The starting design is a nanobody against a BppU N-terminal domain-containing protein from Marivita. It lays its CDR2 loop along a target strand, with CDR1 and CDR3 touching the surface nearby. All structures and binding effects here come from computation rather than measurement.

Target: MKQNDTGPALAVTLIDIDPFGGEAVVDLKSGSTVVFNMRLRGSQVKKVDRAASVITNSALGEVEYRWSASDTDTPGRYEGEFEVTFADGAVLTYPREGYIPIPIGDDIG

Starting nanobody: QVQLQESGGGLVQPGGSLRLSCAASGSLSSGTSVGWYRQPPGKQREWVATIASYGVLVYADSVKGRFAISRDNAKNTVYLQMNDLKPEDTAVYYCNAEDDDYESWGQGTQVTVSS

Predicted complex (target, then binder):
Amino acid sequence: MKQNDTGPALAVTLIDIDPFGGEAVVDLKSGSTVVFNMRLRGSQVKKVDRAASVITNSALGEVEYRWSASDTDTPGRYEGEFEVTFADGAVLTYPREGYIPIPIGDDIG
Amino acid sequence: QVQLQESGGGLVQPGGSLRLSCAASGSLSSGTSVGWYRQPPGKQREWVATIASYGVLVYADSVKGRFAISRDNAKNTVYLQMNDLKPEDTAVYYCNAEDDDYESWGQGTQVTVSS
Repeated sequence: MKQNDTGPALAVTLIDIDPFGGEAVVDLKSGSTVVFNMRLRGSQVKKVDRAASVITNSALGEVEYRWSASDTDTPGRYEGEFEVTFADGAVLTYPREGYIPIPIGDDIG
Repeated sequence: QVQLQESGGGLVQPGGSLRLSCAASGSLSSGTSVGWYRQPPGKQREWVATIASYGVLVYADSVKGRFAISRDNAKNTVYLQMNDLKPEDTAVYYCNAEDDDYESWGQGTQVTVSS
């Protein structure tokens, strides 16, 4: 995506992968909340800090983060993650390891 | 460092399907993200889809509902299943693997959608 873009939303499907390679969508059920975190690679300072995200299909693990202009105003290689708080109080981060790569304003030209 | 090799490209009619493979030369760690990119003729390389390590799938709007990314850890291979192909999907398709330590690109595979 390009610097200062606010569309399209970061629309994702959250999945669990067990240690034996099985994949399943995360059933968020009712009562869950989701936030988005993003930081510049190598930085300790979050560019986006626990920003509210939208659950678009809870049974199928579909969520999206809708960008603000301040989220995308500085080019760089960013790392993102979603944090889910379930109704029972469990808190899990997706992806479970690593990060979502988010390049902003990278003009390869 | 992991080396990547794409395969599965070719010539296909509109509405057709292809499955691209991205084979890694070594084990992809669970923290490694794999993405597909494409470069249409005369245009900049654009992102298509990502399987972000283990736990997040994300697609460009232009391919959502038509393309599916998946990962086979036993084969160290990531797939891009492309359905309902359109002339605008014509491009060289590249796979990319990255984590905090490195980034690797494949050499690319040509996909041509033409009647």

Numbering is sequential along each chain, not by an antibody scheme. In CDR2, the backbones of Gly55 and Leu57 pair with target Ile15 and Thr13, while Val56 rests against target Val12, Tyr94, Pro95 and Ile100. In CDR1, Ser30 and Ser33 hydrogen-bond to target Glu97 and the Tyr99 backbone, respectively. In CDR3, Glu98 forms salt bridges with target Arg41 and Arg77.

Each step makes substitutions in the template, the best nanobody up to that point, and is compared with it.

## Step 1: position 53

Imagine the starting design with only p.Ser53Gly. How does its affinity compare?

Result: Predicted affinity is far higher, and this becomes the template. Ser53 in CDR2 touches target Pro95 and hydrogen-bonds to the target Glu97 backbone, whereas glycine only grazes them. However, neighbouring Tyr54 gains a backbone hydrogen bond and close contact with target Glu97. Removing the side chain probably lets the loop settle more snugly.

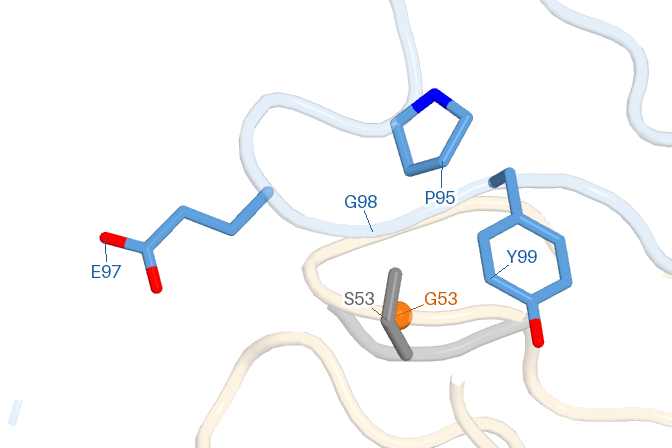
p.Ser53Gly near target Pro95, Glu97 and Tyr99, with the old side chain gray, the new one orange and target residues blue. These views use one predicted model apiece and draw its polar contacts as dashes; some don't hold up in repeat predictions, and the text doesn't count them.

## Step 2: positions 30, 53 and 54

Does a variant with p.Ser30Asp, p.Gly53Ala and p.Tyr54Ile at least match the template?

Result: No, it is predicted to fall far short. Asp30 replaces a hydrogen bond to target Glu97 with a like charge. Ala53 touches target Pro95, and Ile54 keeps contact with target Ile17 but loses the backbone bonds to target Arg96 and Glu97. Repulsion and poorer backbone pairing may both contribute.

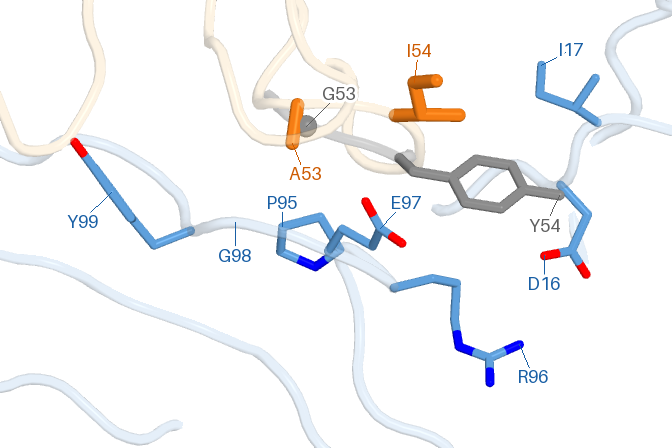
p.Tyr54Ile and p.Gly53Ala beside target Ile17, Pro95, Arg96 and Glu97.

## Step 3: positions 30 and 33

Which way does binding move with p.Ser30Lys and p.Ser33Leu?

Result: Sharply downward, by prediction. The template's serines hydrogen-bond to target Glu97 and Tyr99, but the variant cannot be placed reliably, so its contacts are unknown. Leucine has no hydroxyl to replace that of Ser33, which is one possible cause.

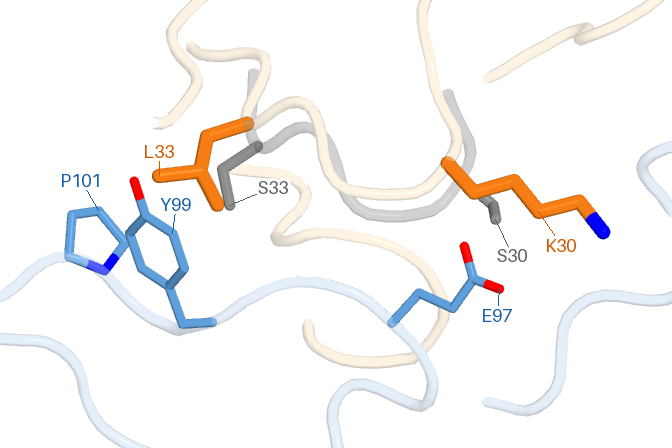
p.Ser33Leu and p.Ser30Lys with target Glu97, Tyr99 and Pro101.

## Step 4: position 33

What does p.Ser33Gly do to the interaction?

Result: It loosens the modelled interaction greatly. Ser33 bonds to the target Tyr99 backbone and touches target Pro101, while glycine makes no lasting contact. Binder Asp99 also loses its bond to target Tyr99, suggesting that the serine steadies CDR3 as well.

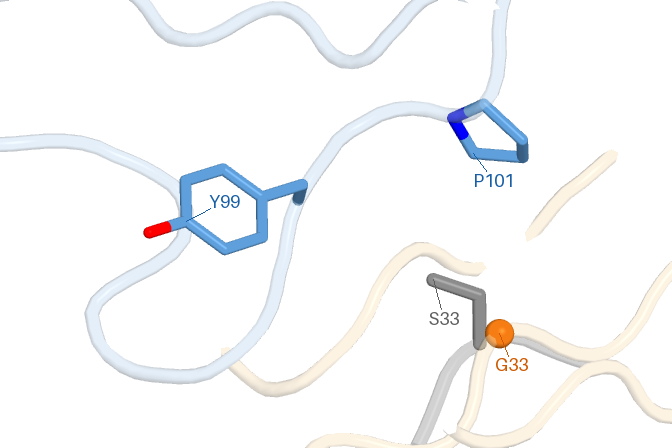
p.Ser33Gly beside target Tyr99 and Pro101.

## Step 5: position 52

A basic question: what does p.Ala52Tyr do to affinity?

Result: It greatly reduces predicted affinity. Ala52 in CDR2 lies against target Ile100, and tyrosine reaches target Pro101 too. But Ser33 loses its hold on target Tyr99 and Pro101, and binder Glu98 its salt bridge to target Arg41. The ring seems to crowd out better contacts.

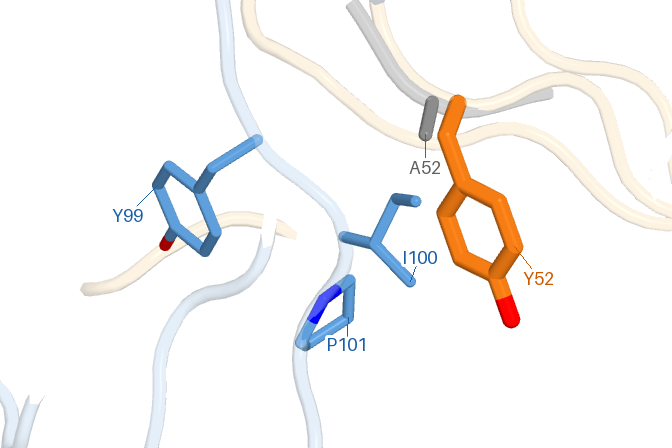
p.Ala52Tyr beside target Tyr99, Ile100 and Pro101.

## Step 6: positions 58 and 99

How does a version with p.Val58Met and p.Asp99Asn compare?

Result: Its predicted affinity is higher, and both substitutions enter the template. Val58 touches target Val12, and the longer methionine also reaches target Ile100. In CDR3, Asn99 gives up a backbone hydrogen bond to target Tyr99 and only brushes the surface. Fuller hydrophobic contact is a plausible explanation, though neither substitution is tested alone.

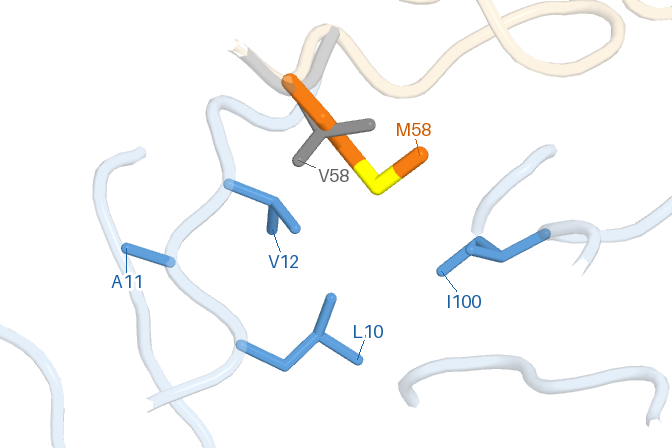
p.Val58Met with target Leu10, Val12 and Ile100.

## Step 7: positions 33 and 55

Do p.Ser33Pro and p.Gly55Ser together clear the bar set by the template?

Result: No, predicted binding falls short. Pro33 touches target Tyr99 and Pro101 but cannot donate the serine's hydrogen bond. Ser55 keeps the pairing with target Ile15 and adds a bond to the target Arg96 backbone, while Tyr54 loses its backbone bonds to target Arg96 and Glu97. The losses apparently outweigh the gain.

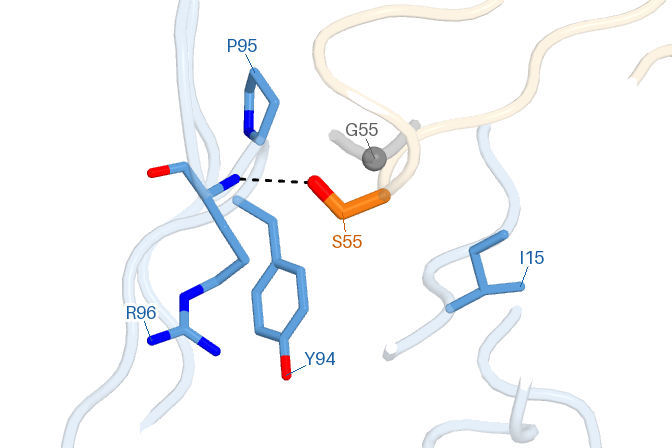
p.Gly55Ser near target Ile15, Pro95 and Arg96.

## Step 8: position 56

In which direction does p.Val56Tyr take binding?

Result: Predicted binding goes steeply down. Val56 nestles among target Val12, Tyr94, Pro95 and Ile100, and tyrosine loses the Tyr94 contact. Ala52 also parts from target Ile100, and Tyr54 loses its bond to target Glu97. This hydrophobic hollow appears too small for the ring.

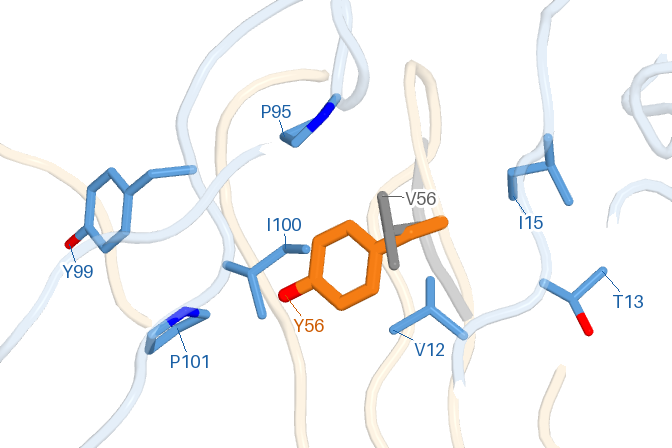
p.Val56Tyr among target Val12, Pro95 and Ile100.

## Step 9: positions 52, 58 and 98

What becomes of the interaction with p.Ala52Asn, p.Met58Phe and p.Glu98Asp?

Result: It is predicted to loosen greatly, and no dependable pose emerges. The substitutions put a polar group where alanine meets target Ile100, a rigid ring where methionine meets target Val12, and a shorter acid where glutamate reaches target Arg41 and Arg77. Any of them could be responsible.

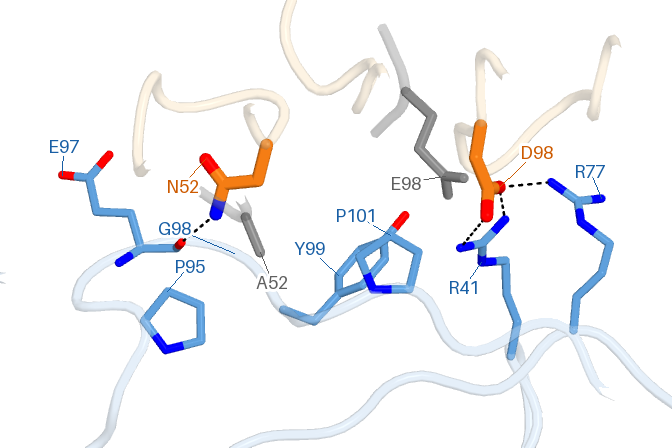
p.Glu98Asp and p.Ala52Asn with target Arg41, Arg77, Tyr99 and Pro101.

## Step 10: position 33

What does p.Ser33Asn do to affinity?

Result: It reduces computed affinity. Like serine, asparagine bonds to the target Tyr99 backbone and touches target Pro101. In CDR3, though, Glu98 loses contact with that proline and Glu103 loses its salt bridge to target Arg77. Size seems to matter here alongside hydrogen bonding.

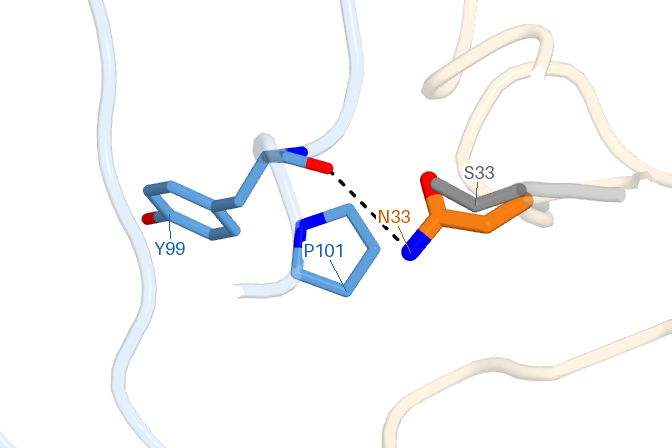
p.Ser33Asn beside target Tyr99 and Pro101.

## Step 11: positions 56, 57 and 98

Picture the template with p.Val56Thr, p.Leu57Ile and p.Glu98Asp. How does it compare?

Result: Predicted affinity is far lower, and the pose shifts. Of valine's hydrophobic partners, Thr56 keeps only target Pro95. Ile57 preserves leucine's contacts, and Asp98 retains the salt bridges but leaves target Pro101. A hydroxyl in the hydrophobic hollow is a likely cost, though it is not isolated.

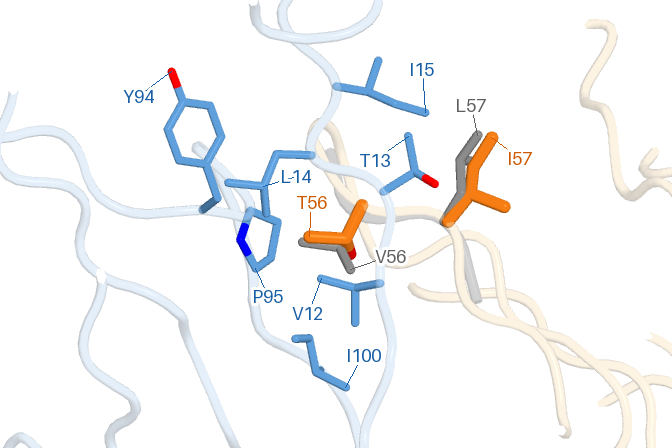
p.Val56Thr and p.Leu57Ile near target Val12, Thr13, Ile15 and Pro95.

## Step 12: positions 52 and 54

Is a variant with p.Ala52Ile and p.Tyr54Gln at least as good as the template?

Result: No, it is predicted to bind less well. Ile52 adds contact with target Pro95, but Ser33 and binder Glu98 lose their hydrogen bonds to target Tyr99. Gln54 stays bonded to target Arg96 while losing target Ile17 and Glu97. Crowding at 52 may again play a part.

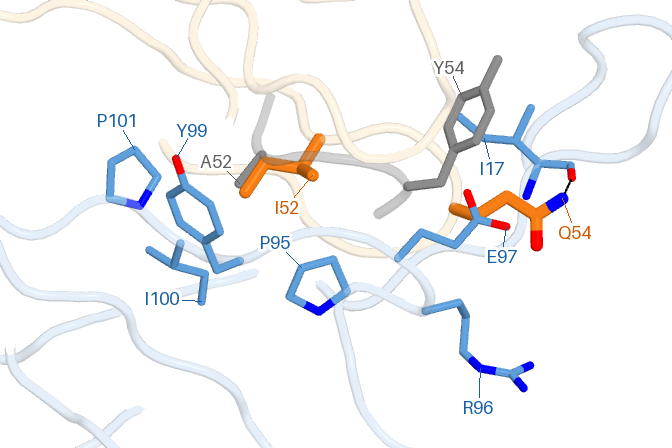
p.Tyr54Gln and p.Ala52Ile with target Ile17, Arg96, Glu97 and Ile100.

## Step 13: position 52

Which way does binding go with p.Ala52Leu?

Result: Far downward in the prediction. Leucine extends alanine's contact with target Ile100 to Pro101, while Ser33 loses its grip on target Tyr99 and Pro101. This echoes tyrosine at the same position, pointing to bulk as the problem.

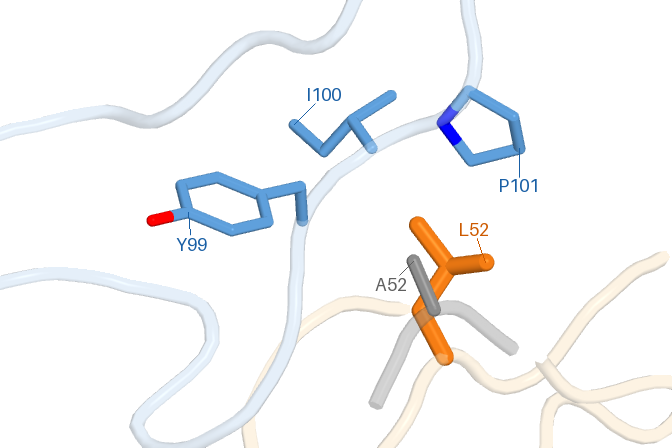
p.Ala52Leu beside target Tyr99, Ile100 and Pro101.

## Step 14: positions 52 and 57

How do p.Ala52Asp and p.Leu57Ile affect the interaction?

Result: They are predicted to loosen it severely, leaving no trustworthy pose. Isoleucine is a mild change for the leucine lying against target Ile15. Aspartate would bring a charge against hydrophobic target Ile100, making it the likelier cause, although this remains an inference.

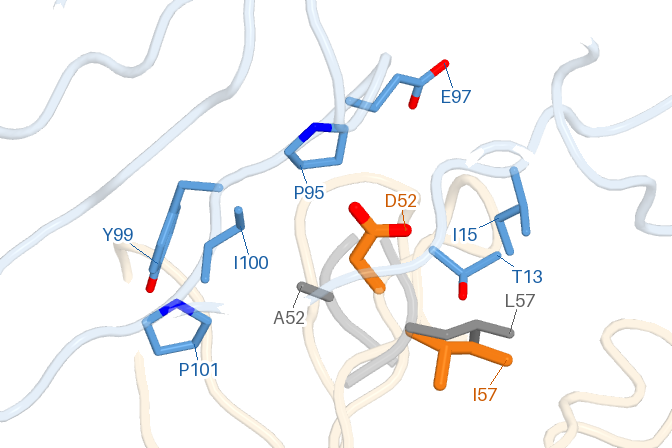
p.Leu57Ile and p.Ala52Asp, with the variant laid onto the template's pose, near target Thr13, Ile15 and Ile100.

## Step 15: position 57

Put simply, what does p.Leu57Phe do to affinity?

Result: It leaves predicted affinity about the same, and the template keeps leucine. Both residues pair with the target Thr13 backbone and lean against target Ile15. The backbone bond needs no particular side chain, and there seems to be room for a ring.

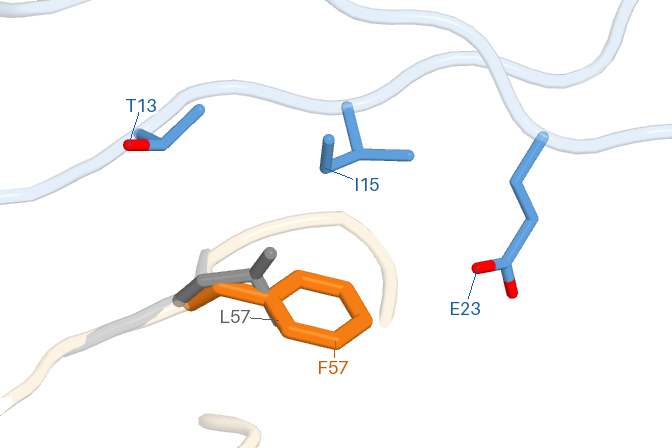
p.Leu57Phe with target Thr13, Ile15 and Glu23.

## Step 16: position 31

Suppose only p.Gly31Ile is introduced. How does affinity compare?

Result: Predicted affinity is far lower. Gly31 in CDR1 skims target Glu97, Gly98 and Tyr99, whereas isoleucine finds no stable contact. Ser30 and Ser33 both lose their hydrogen bonds, so the branched side chain may distort the loop.

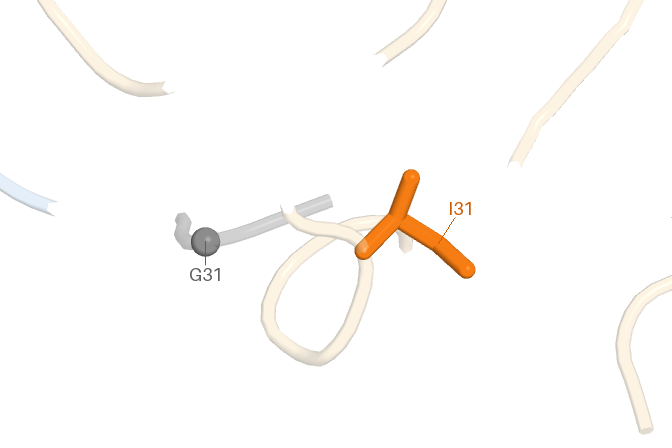
p.Gly31Ile, with the old binder laid onto the new pose and no target residue near enough to draw.

## Step 17: positions 52, 54 and 57

Does the combination of p.Ala52Tyr, p.Tyr54Phe and p.Leu57Tyr measure up to the template?

Result: No, the prediction puts it far below. Tyr57 adds a hydrogen bond to target Glu23, and Phe54 keeps its backbone bonds but leaves target Ile17. Tyr52 reaches target Pro101 while Ser33 loses its contacts, as in step 5, so it probably accounts for much of the drop.

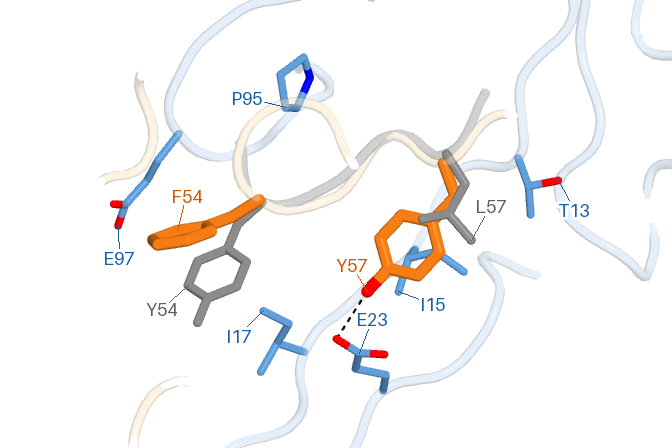
p.Tyr54Phe and p.Leu57Tyr near target Ile15, Ile17, Glu23 and Glu97.

## Step 18: position 30

Where does binding move with p.Ser30Ala?

Result: Predicted binding stays roughly flat, and serine is retained. Alanine loses the hydrogen bond to target Glu97 but still touches that residue, as Tyr54 now does too. The bond appears to contribute little.

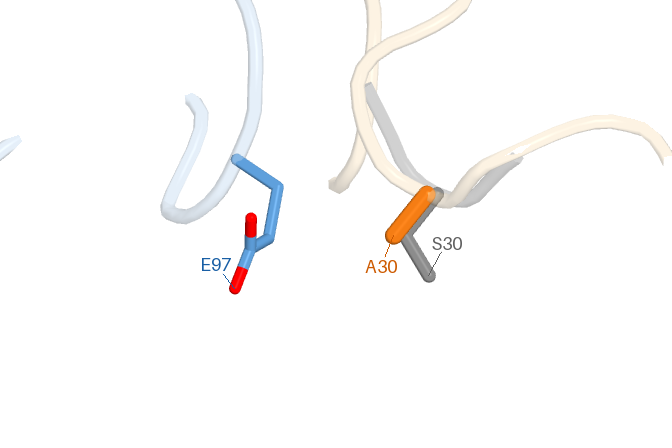
p.Ser30Ala beside target Glu97.

## Step 19: positions 31, 51 and 54

What do p.Gly31Gln, p.Ile51His and p.Tyr54Arg do to the interaction?

Result: They tighten the modelled interaction, and the variant becomes the template. Gln31 settles against target Glu97 and Gly98, which glycine only skims. His51 hydrogen-bonds to target Glu23, which isoleucine scarcely reaches. Arg54 preserves tyrosine's backbone bonds and its contact with target Ile17, adding a salt bridge to target Glu97. All suit this acidic surface, but their shares cannot be separated.

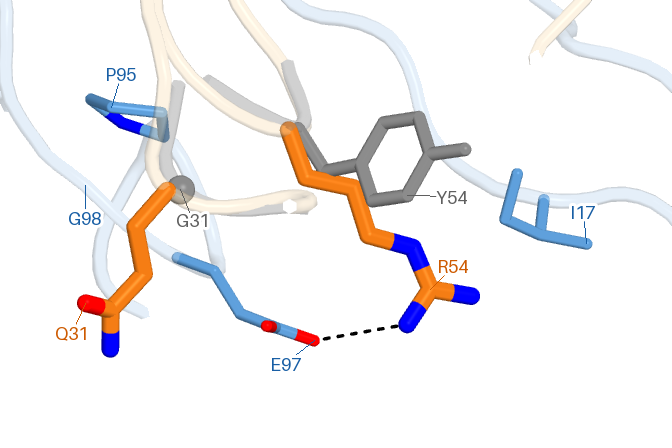
p.Tyr54Arg and p.Gly31Gln with target Ile17, Pro95, Glu97 and Gly98.

## The overall best design

The step 19 variant is the best, with a confidently modelled interface and far stronger predicted binding than the start. It carries p.Gly31Gln, p.Ile51His, p.Ser53Gly, p.Tyr54Arg, p.Val58Met and p.Asp99Asn.

Final nanobody: QVQLQESGGGLVQPGGSLRLSCAASGSLSSQTSVGWYRQPPGKQREWVATHAGRGVLMYADSVKGRFAISRDNAKNTVYLQMNDLKPEDTAVYYCNAENDDYESWGQGTQVTVSS

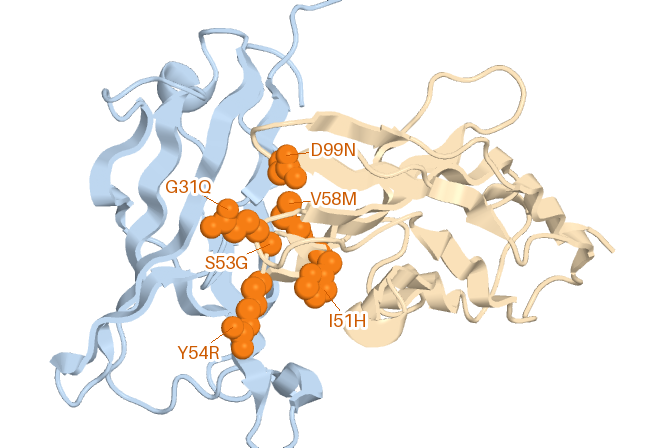
The whole final complex, with the target pale blue, the binder pale orange and side chains that differ from the start as orange spheres.

## What does this target want from a binder?

The predictions favor a close-fitting CDR2 whose backbone at 54, 55 and 57 pairs with target Arg96, Glu97, Ile15 and Thr13. They favor alanine at 52, glycine at 53 and compact, hydrophobic valine at 56, with methionine at 58 plausibly extending the cover over target Val12 and Ile100. Position 57 accepts leucine or phenylalanine.

In CDR1, they favor a small hydrogen-bond donor at 33, where serine outdoes every alternative tried, while 30 tolerates alanine. Gln31, His51 and Arg54 are favored as a group, offering polar or positive partners to target Glu23 and Glu97. In CDR3, Glu98 supplies an acid for target Arg41 and Arg77.

The predictions argue against bulk at 52 or 56, isoleucine at 31 and, less certainly, polar groups in the hydrophobic patch or an acid beside target Glu97. Above all, they disfavor new contacts that cost the hydrogen bond from binder Ser33 to target Tyr99.